# Mutating an antibody Fv against ribosomal protein S8

The target is ribosomal protein S8 from an unclassified Nitzschia.

Target sequence: MITDRISYIITRIKNAVTIKHEILIFSFTKISLSIFRIFKKEGFIKDFKISPNNKKLIILLKYEKISNKPMFKKIKQISKPSLRTYMSSNKLSKLLDHNGITLLSTSKGILTNKRAKELHLGGEILCYIW

Starting Fv, with each chain numbered sequentially: VH: EVQLQQSGPELVQPGASVKISCKTSGYDLTDNHIHWVKQSHGKSLEWIGGIWHGYDSTSYKQSFKDKATLTVDKSSSTAYMELNSLTSEDSAVYYCATFLFDYWGQGTLVTVSA VL: DILLTQSPAILSVSPGERVSFSCRASQSVEEAFHWFQQRINGSPRLLIEYGDDLASGIPSRFSGSGSGTDFTLTINSVESEDIADYYCQQLMSRPKTFGSGTKLEIK

This is the structural model for those sequences.
């Protein structure tokens, strides 16, 4: 279930940034790659690499230069196994009024709310990152 | 293919400074980190610090904060480490390495004369 | 700082023997862990990356195992070209740290 994968990723990130780790390693999956590609583009992580044997995804964590605080200020899972949450494309503008990004699972894959609106796609709301 | 080419050996006087270069090919310094590592004769490897120019991110091991200065010149694809106020304890081989330590320079021997 | 304890300091073996190198981290580094070979007058050479992945161009007689705190490098059948110092490294946290090394000698 995608909601279980999101929960795992969020928990791993929160734990790693609390103790100021520089690297976080996951088993490689297409879903995790999609999420961390977005996180790099949005500036929440330094970078990611795929191991040579394609078994591992290596995440380079990012911290504010002066304060040393995590770039992830708040991460909230929205759709959970107990209550799956969806939103149509015409309602995505409500999410753009918030100072963060929302990840959606759409027919075109994992997208931000901004990108999903541009493509006129709705989907399952995975998490909110501020 | 990634290659890191370091500047040649240095023989320097105590109290002087030295600047070691690490020229990269196949490795974009605007998007990648370079590490610097010290190895005293017959001793283990010691991380000095790293620089990621594209994110204006430089980090140092505490013991090297006042000893080493890391810079990058992206136009020449070259990373630099300057060591100041040299003493005999700074005599070592110095390496540059890629972000994940999969590629290393050939090493630069620095000898601080007695 | 994450301390890496390598044991033993010196391994002396005959050609063709199996040999294992041990490295223990003072706290979990998950899979952010490498093994290096360094021949006399040479640069460190990556052997095993991320705990158990054989690096490009490394002979299959080398293997790595472990995750978290306890890591092992194994040479299935030692050859004379394997005479070198071997170092473990963690890259989980700053400062990046290396073990003190294990010297491999051939009897």
């Amino acid at each position: 279930m995608i909601t279980d994968r999101i929960s795992y990723i969020i928990t791993r990130i929160k734990n790693a940034v609390t103790i100021k780790h520089e690297i976080l390693i996951f088993s490689f999956t297409k879903i995790s790659l999609s999420i961390f590609r977005i996180f790099k583009k949005e500036g929440f992580i330094k970078d990611f690499k795929i191991s040579p044997n394609n078994k591992k995804l290596i995440i380079l964590l990012k911290y504010e230069k002066i304060s040393n605080k995590p770039m992830f200020k708040k991460i909230k899972q929205i759709s959970k196994p107990s209550l799956r949450t969806y939103m149509s494309s015409n309602k995505l503008s409500k999410l753009l009024d918030h100072n963060g990004i929302t990840l959606l699972s759409t027919s075109k894959g994992i997208l931000t709310n901004k990108r999903a609106k541009e493509l006129h796609l709705g989907g399952e709301i995975l998490c909110y990152i501020w | 293919e990634v290659q890191l080419q370091q500047s040649g050996p240095e023989l320097v006087q105590p109290g002087a400074s030295v600047k070691i270069s690490c020229k990269t090919s196949g490795y974009d310094l605007t998007d990648n980190h370079i590490h610097w590592v010290k190895q005293s004769h017959g001793k283990s490897l010691e991380w000095i610090g790293g620089i990621w120019h594209g994110y204006d991110s430089t980090s140092y091991k505490q013991s090297f904060k006042d000893k080493a200065t890391l810079t990058v010149d992206k136009s020449s694809s070259t990373a630099y480490m300057e060591l100041n106020s040299l003493t005999s304890e700074d005599s070592a081989v110095y390496y540059c390495a890629t972000f994940l330590f999969d590629y290393w320079g050939q090493g630069t021997l620095v000898t601080v004369s007695a | 700082d994450i301390l890496l304890t390598q044991s033993p300091a010196i391994l002396s073996v005959s050609p063709g023997e199996r040999v294992s190198f041990s490295c223990r981290a003072s706290q979990s580094v998950e899979e952010a862990f490498h093994w290096f070979q360094q021949r006399i007058n040479g640069s460190p050479r990556l052997l095993i990356e991320y705990g158990d992945d054989l690096a490009s161009g490394i002979p299959s007689r080398f293997s790595g195992s472990g995750s978290g705190t306890d890591f092992t490098l194994t040479i299935n059948s030692v050859e004379s070209e394997d005479i070198a110092d071997y170092y473990c490294q963690q890259l989980m946290s700053r400062p990046k740290t290396f073990g003190s090394g294990t010297k491999l000698e051939i009897k």

All structures and all effects of mutations described here come from computational prediction, not measurement.

## Step 1: Heavy F99H, heavy L100M and light M92F

Together, heavy F99H, heavy L100M and light M92F are predicted to destabilize the complex greatly. In the starting design, heavy F99 and L100 in CDR-H3 pack against target L60 and K49, respectively. Light M92 in CDR-L3 rests against target H21 and forms backbone hydrogen bonds with target E22 and I23.

The variant has no reliable pose, so its contacts cannot be read. A polar histidine may suit the leucine poorly, or a rigid phenylalanine may crowd the backbone pairing, but neither can be singled out. The starting sequence remains the working design.

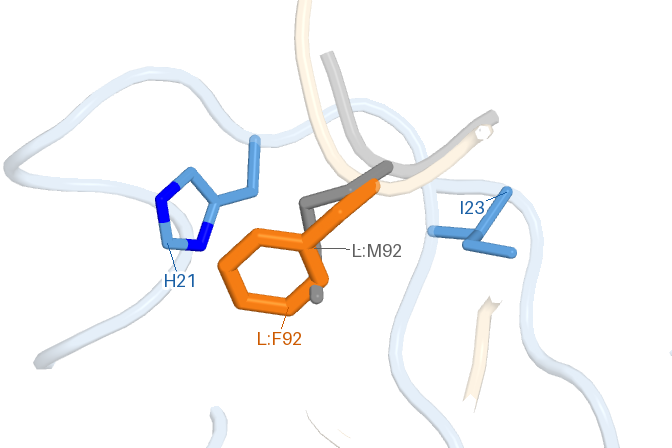
Light M92F beside target H21 and I23, with the old side chain gray, the new one orange and target residues blue. These views use one predicted model apiece and draw its polar contacts as dashes; the text counts only contacts that most of the models share.

## Step 2: Heavy F99L, light E49Y and light R94K

The predicted affinity conferred by heavy F99L, light E49Y and light R94K trails that of the working design. Heavy L99 keeps the contact with target L60 and adds K49. At light framework position 49, glutamate packs only against target P52, whereas tyrosine also reaches S51 and hydrogen-bonds to N53. Light K94 in CDR-L3 still touches target E22 but loses the salt bridge made by arginine. Elsewhere, light E31 pairs with target K56.

Added contacts evidently do not guarantee a better prediction. The cost cannot be assigned to one mutation, and all are discarded.

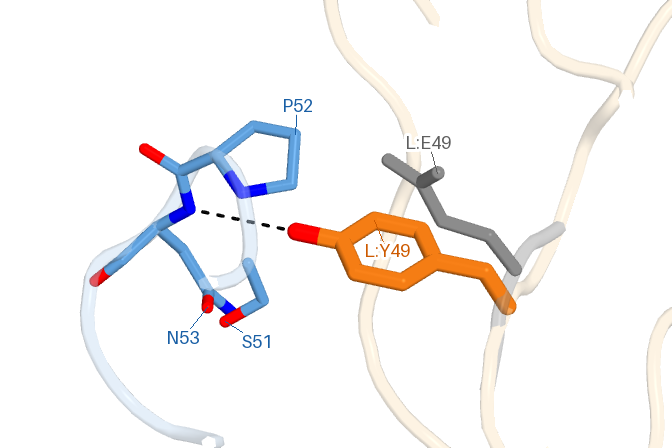
Light E49Y with target S51, P52 and N53.

## Step 3: Light E49L

In silico, the light E49L variant's affinity is on par with that of the working design. Leucine packs against target P52 just as glutamate does. Proline offers a nonpolar ring, so this contact probably has little use for a charge. Glutamate stays.

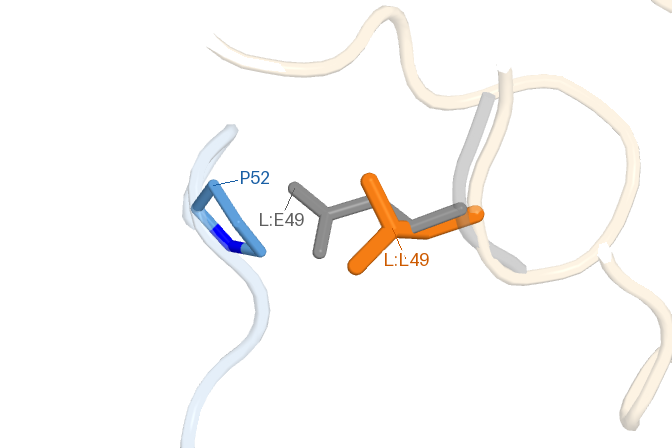
Light E49L beside target P52.

## Step 4: Light M92N

Light M92N destabilizes the modelled complex. Methionine lies against target H21 while its backbone pairs with target E22 and I23, but the asparagine variant cannot be placed with confidence. Asparagine has the same backbone groups, which suggests that the side chain matters: a short, polar amide may be a poor substitute for nonpolar packing on the histidine ring. The mutation is rejected.

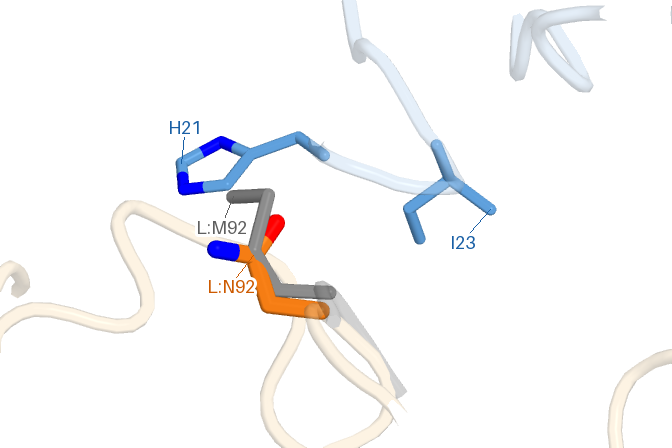
Light M92N near target H21 and I23.

## Step 5: Heavy D31S

The computed affinity with heavy D31S exceeds that of the working design. Aspartate in CDR-H1 only grazes target D47, and serine makes no lasting contact with the target. Removing a negative charge near another may relieve repulsion. The benefit could also be indirect, since heavy Y55 in CDR-H2 gains a hydrogen bond to the backbone of target Y63. Heavy D31S enters the working design.

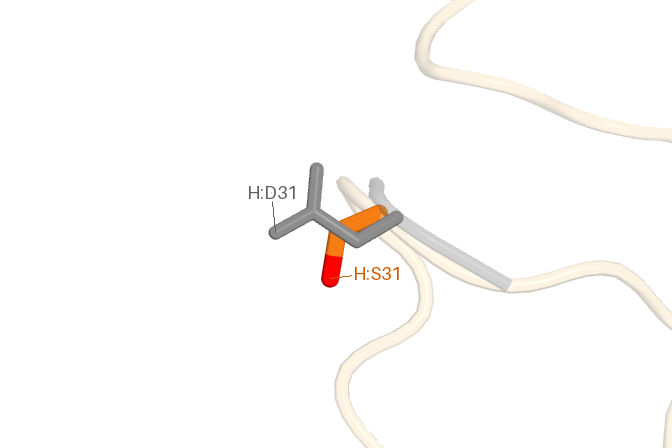
Heavy D31S, with no target residue close enough to draw.

## Step 6: Heavy T30S

The heavy T30S variant's modelled affinity matches that of the working design. Neither threonine nor serine at this CDR-H1 position touches the target consistently, so the loss of a methyl group plausibly matters little. Threonine is retained.

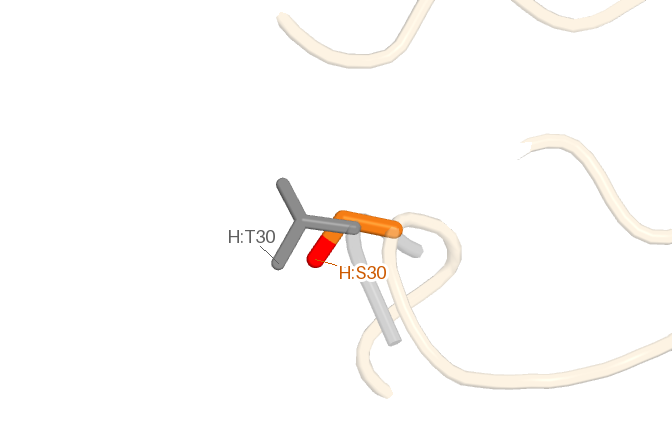
Heavy T30S, with no target residue within drawing range.

## Step 7: Heavy N32R, heavy Y55F and light Y50R

Heavy N32R, heavy Y55F and light Y50R sharply destabilize the predicted complex. Beforehand, heavy N32 in CDR-H1 just brushes target K49. Heavy Y55 packs against target K62 and K65 and hydrogen-bonds to the Y63 backbone. Light Y50 in CDR-L2 covers target I25 and I58 and makes a backbone hydrogen bond to K56.

No dependable pose emerges afterwards. Phenylalanine lacks tyrosine's hydroxyl, and arginine at light 50 would bring positive charge to a nonpolar patch beside a lysine. Either could contribute, but the mutations are not tested separately here, and none is kept.

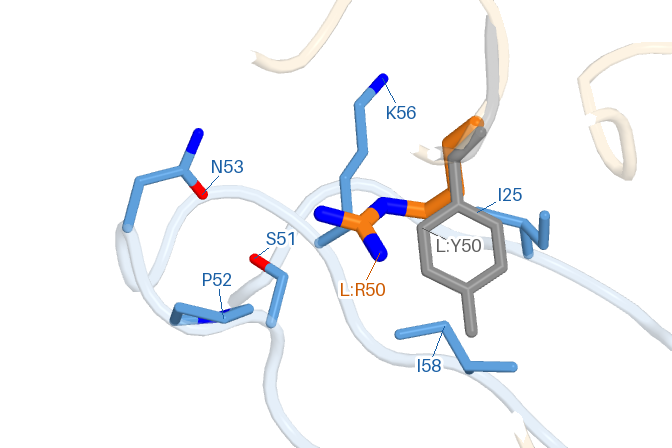
Light Y50R with target I25, S51, P52, N53, K56 and I58.

## Step 8: Heavy F99W

The affinity expected from heavy F99W is about equal to that of the working design. Tryptophan preserves phenylalanine's packing on target L60 and extends to D47 and K49, while heavy Y55 loses its hydrogen bond to target Y63. The site appears to have room for a larger ring, though the gain and loss may offset each other. Phenylalanine remains.

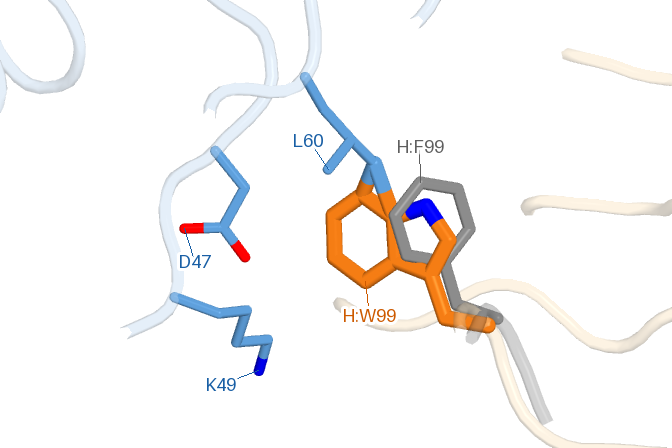
Heavy F99W with target D47, K49 and L60.

## Step 9: Heavy Y55L, heavy S57T and light Y50D

With heavy Y55L, heavy S57T and light Y50D, computed affinity falls far below that of the working design. Heavy S57 in CDR-H2 has no persistent target contact to lose. The tyrosines do: heavy Y55 lies along target K62 and K65, and light Y50 covers target I25 and I58. The variant's pose is too uncertain to interpret.

As in step 7, both tyrosines are replaced, this time with the opposite charge at light 50. The shared result suggests that at least one tyrosine is important, without showing which. The working design is unchanged.

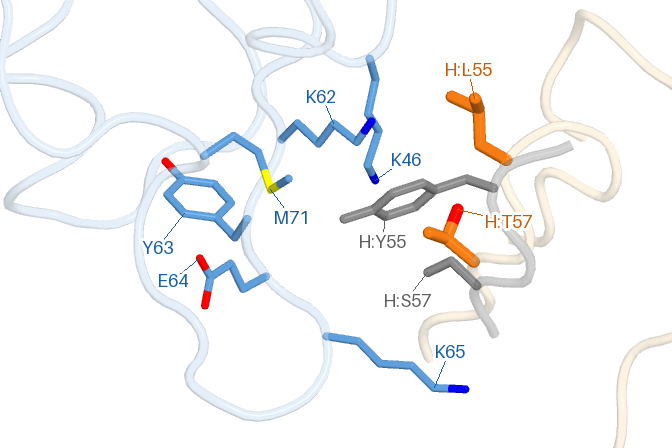
Heavy Y55L and S57T with target K46, K62, Y63, E64, K65 and M71.

## Step 10: Heavy L29F and heavy S57D

Heavy L29F and heavy S57D are predicted to stabilize the complex. Heavy position 29 in CDR-H1 makes no steady target contact as either leucine or phenylalanine. Heavy position 57, previously unengaged, now forms a salt bridge with target K46. This charge pairing is the most visible explanation, although phenylalanine might help by shaping its loop. Both mutations are carried forward.

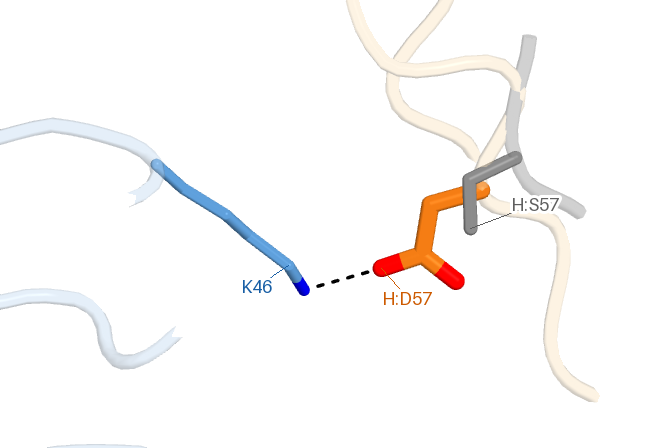
Heavy S57D beside target K46.

## Step 11: Light L91I, light M92I and light R94S

The modelled affinity conferred by light L91I, M92I and R94S surpasses that of the working design. In CDR-L3, light I91 packs against target I23 as leucine does. Light I92 preserves methionine's packing on target H21 and its backbone bond to E22, consistent with the nonpolar preference inferred in step 4.

The clearest difference is at light 94. Arginine forms a salt bridge with target E22 but also sits near the like charge of target K46. Serine instead hydrogen-bonds to E22, including through the backbone. It may therefore hold the glutamate while avoiding repulsion, which the lysine of step 2 would not be expected to relieve. The credit belongs to the set, and all three join the working design.

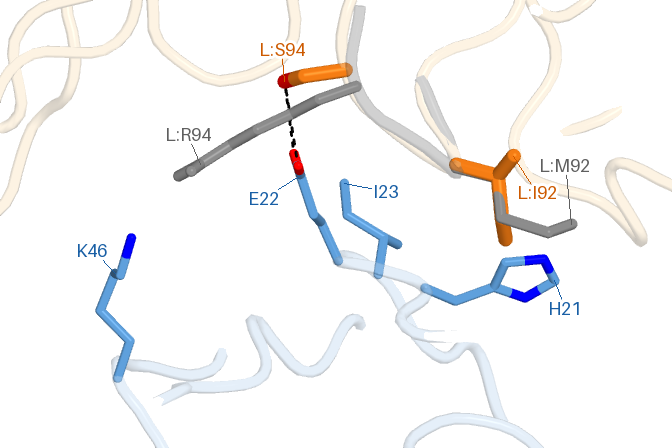
Light M92I and R94S with target H21, E22, I23 and K46.

## Step 12: Heavy N32R and light S28G

In silico, affinity with heavy N32R and light S28G is level with that of the working design. Arginine gives up asparagine's faint contact with target K49, and light position 28 in CDR-L1 only skims target H21 before and after. Target K49 gains a salt bridge with heavy D102 but loses its packing with heavy F99.

The tolerance of arginine here points further toward the tyrosine mutations as the problem in step 7, although the background differs. Neither mutation is adopted.

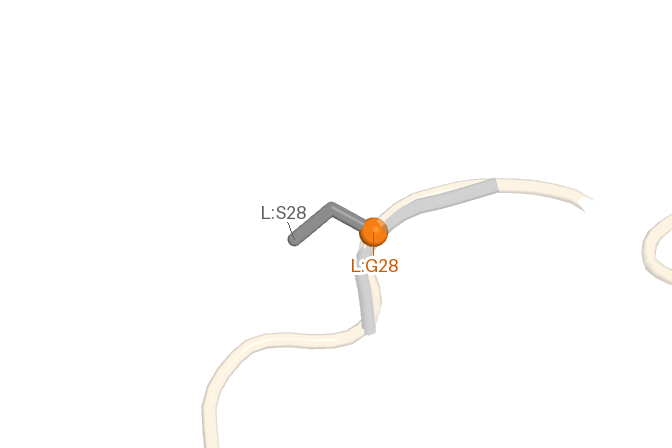
Light S28G, with no target residue near enough to show.

## Step 13: Light D53V

Light D53V leaves the predicted stability of the complex essentially unchanged. Aspartate in CDR-L2 hydrogen-bonds to target N53 and forms a salt bridge with K56. Valine replaces these bonds with packing against target P52, N53 and K56. Light E31 picks up a salt bridge to K56, while light Y50 stops packing on that lysine and heavy F99 loses target K49. New packing and a substitute acid may compensate for the losses. Aspartate stays.

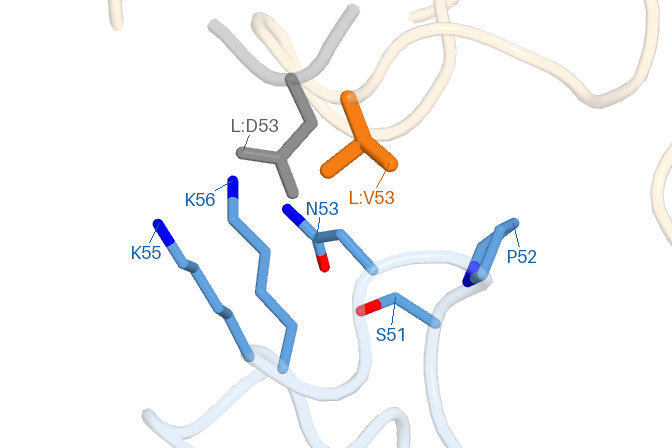
Light D53V with target S51, P52, N53, K55 and K56.

## Step 14: Light D53V and light S93R

The predicted affinity with light D53V and light S93R is comparable to that of the working design. Valine packs as in step 13, and light E31 again pairs with target K56 as light Y50 loses its packing there. In CDR-L3, light S93 glances off target E22, and arginine merely skirts I19, K20 and E22 without forming a salt bridge. Light I92 gains contact with target I23. Arginine seems too loosely engaged to add anything, and neither mutation is retained.

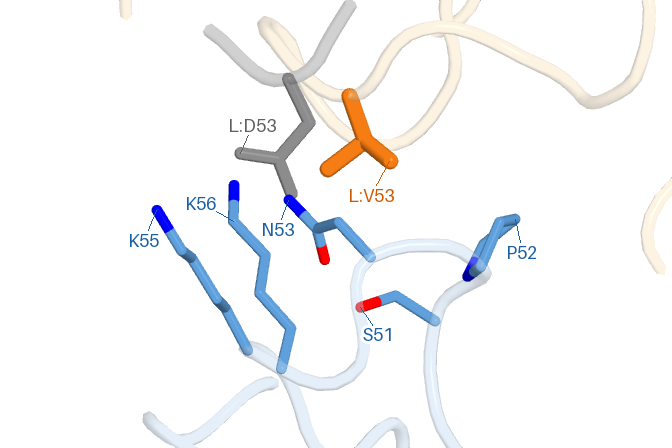
Light D53V, from the double mutant, with target S51, P52, N53, K55 and K56.

## The final design

The best design is that of step 11, carrying heavy L29F, D31S and S57D and light L91I, M92I and R94S. Its predicted binding is far better than that of the starting Fv, and its interface is modelled with confidence.

Final sequence: VH: EVQLQQSGPELVQPGASVKISCKTSGYDFTSNHIHWVKQSHGKSLEWIGGIWHGYDDTSYKQSFKDKATLTVDKSSSTAYMELNSLTSEDSAVYYCATFLFDYWGQGTLVTVSA VL: DILLTQSPAILSVSPGERVSFSCRASQSVEEAFHWFQQRINGSPRLLIEYGDDLASGIPSRFSGSGSGTDFTLTINSVESEDIADYYCQQIISSPKTFGSGTKLEIK

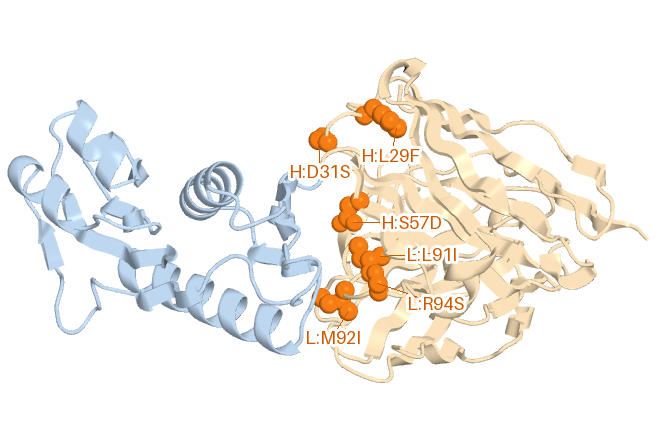
The final complex, with the target pale blue, the binder pale orange and side chains that differ from the start as orange spheres.

## What the predictions favor against this target

The predictions favor aromatic and aliphatic packing on the target's strands. Light Y50 covers target I25 and I58, heavy F99 and L100 meet target K49, and heavy F99, where tryptophan is also tolerated, covers target L60. Heavy W52 lies against target K46 and D47, and heavy Y55 against K46 and K62.

Around target H21, E22 and I23, the preferred arrangement has nonpolar side chains at light 91 and 92, backbone pairing from light 92, and a small hydrogen-bonding residue at light 94. Complementary charges complete the interface: light K96 with target E22, light E30 with target R12, and light D52 and D53 with target K56. Aspartate at heavy 57 accompanies a gain, though its salt bridge to target K46 does not persist in the final model. Light 49 and 53 both accept an aliphatic replacement without benefit.

The predictions argue against asparagine at light 92 and against replacing heavy Y55 and light Y50 together. More tentatively, they discourage like charges at close range, such as an acid at heavy 31 near target D47 or a base at light 94 near target K46.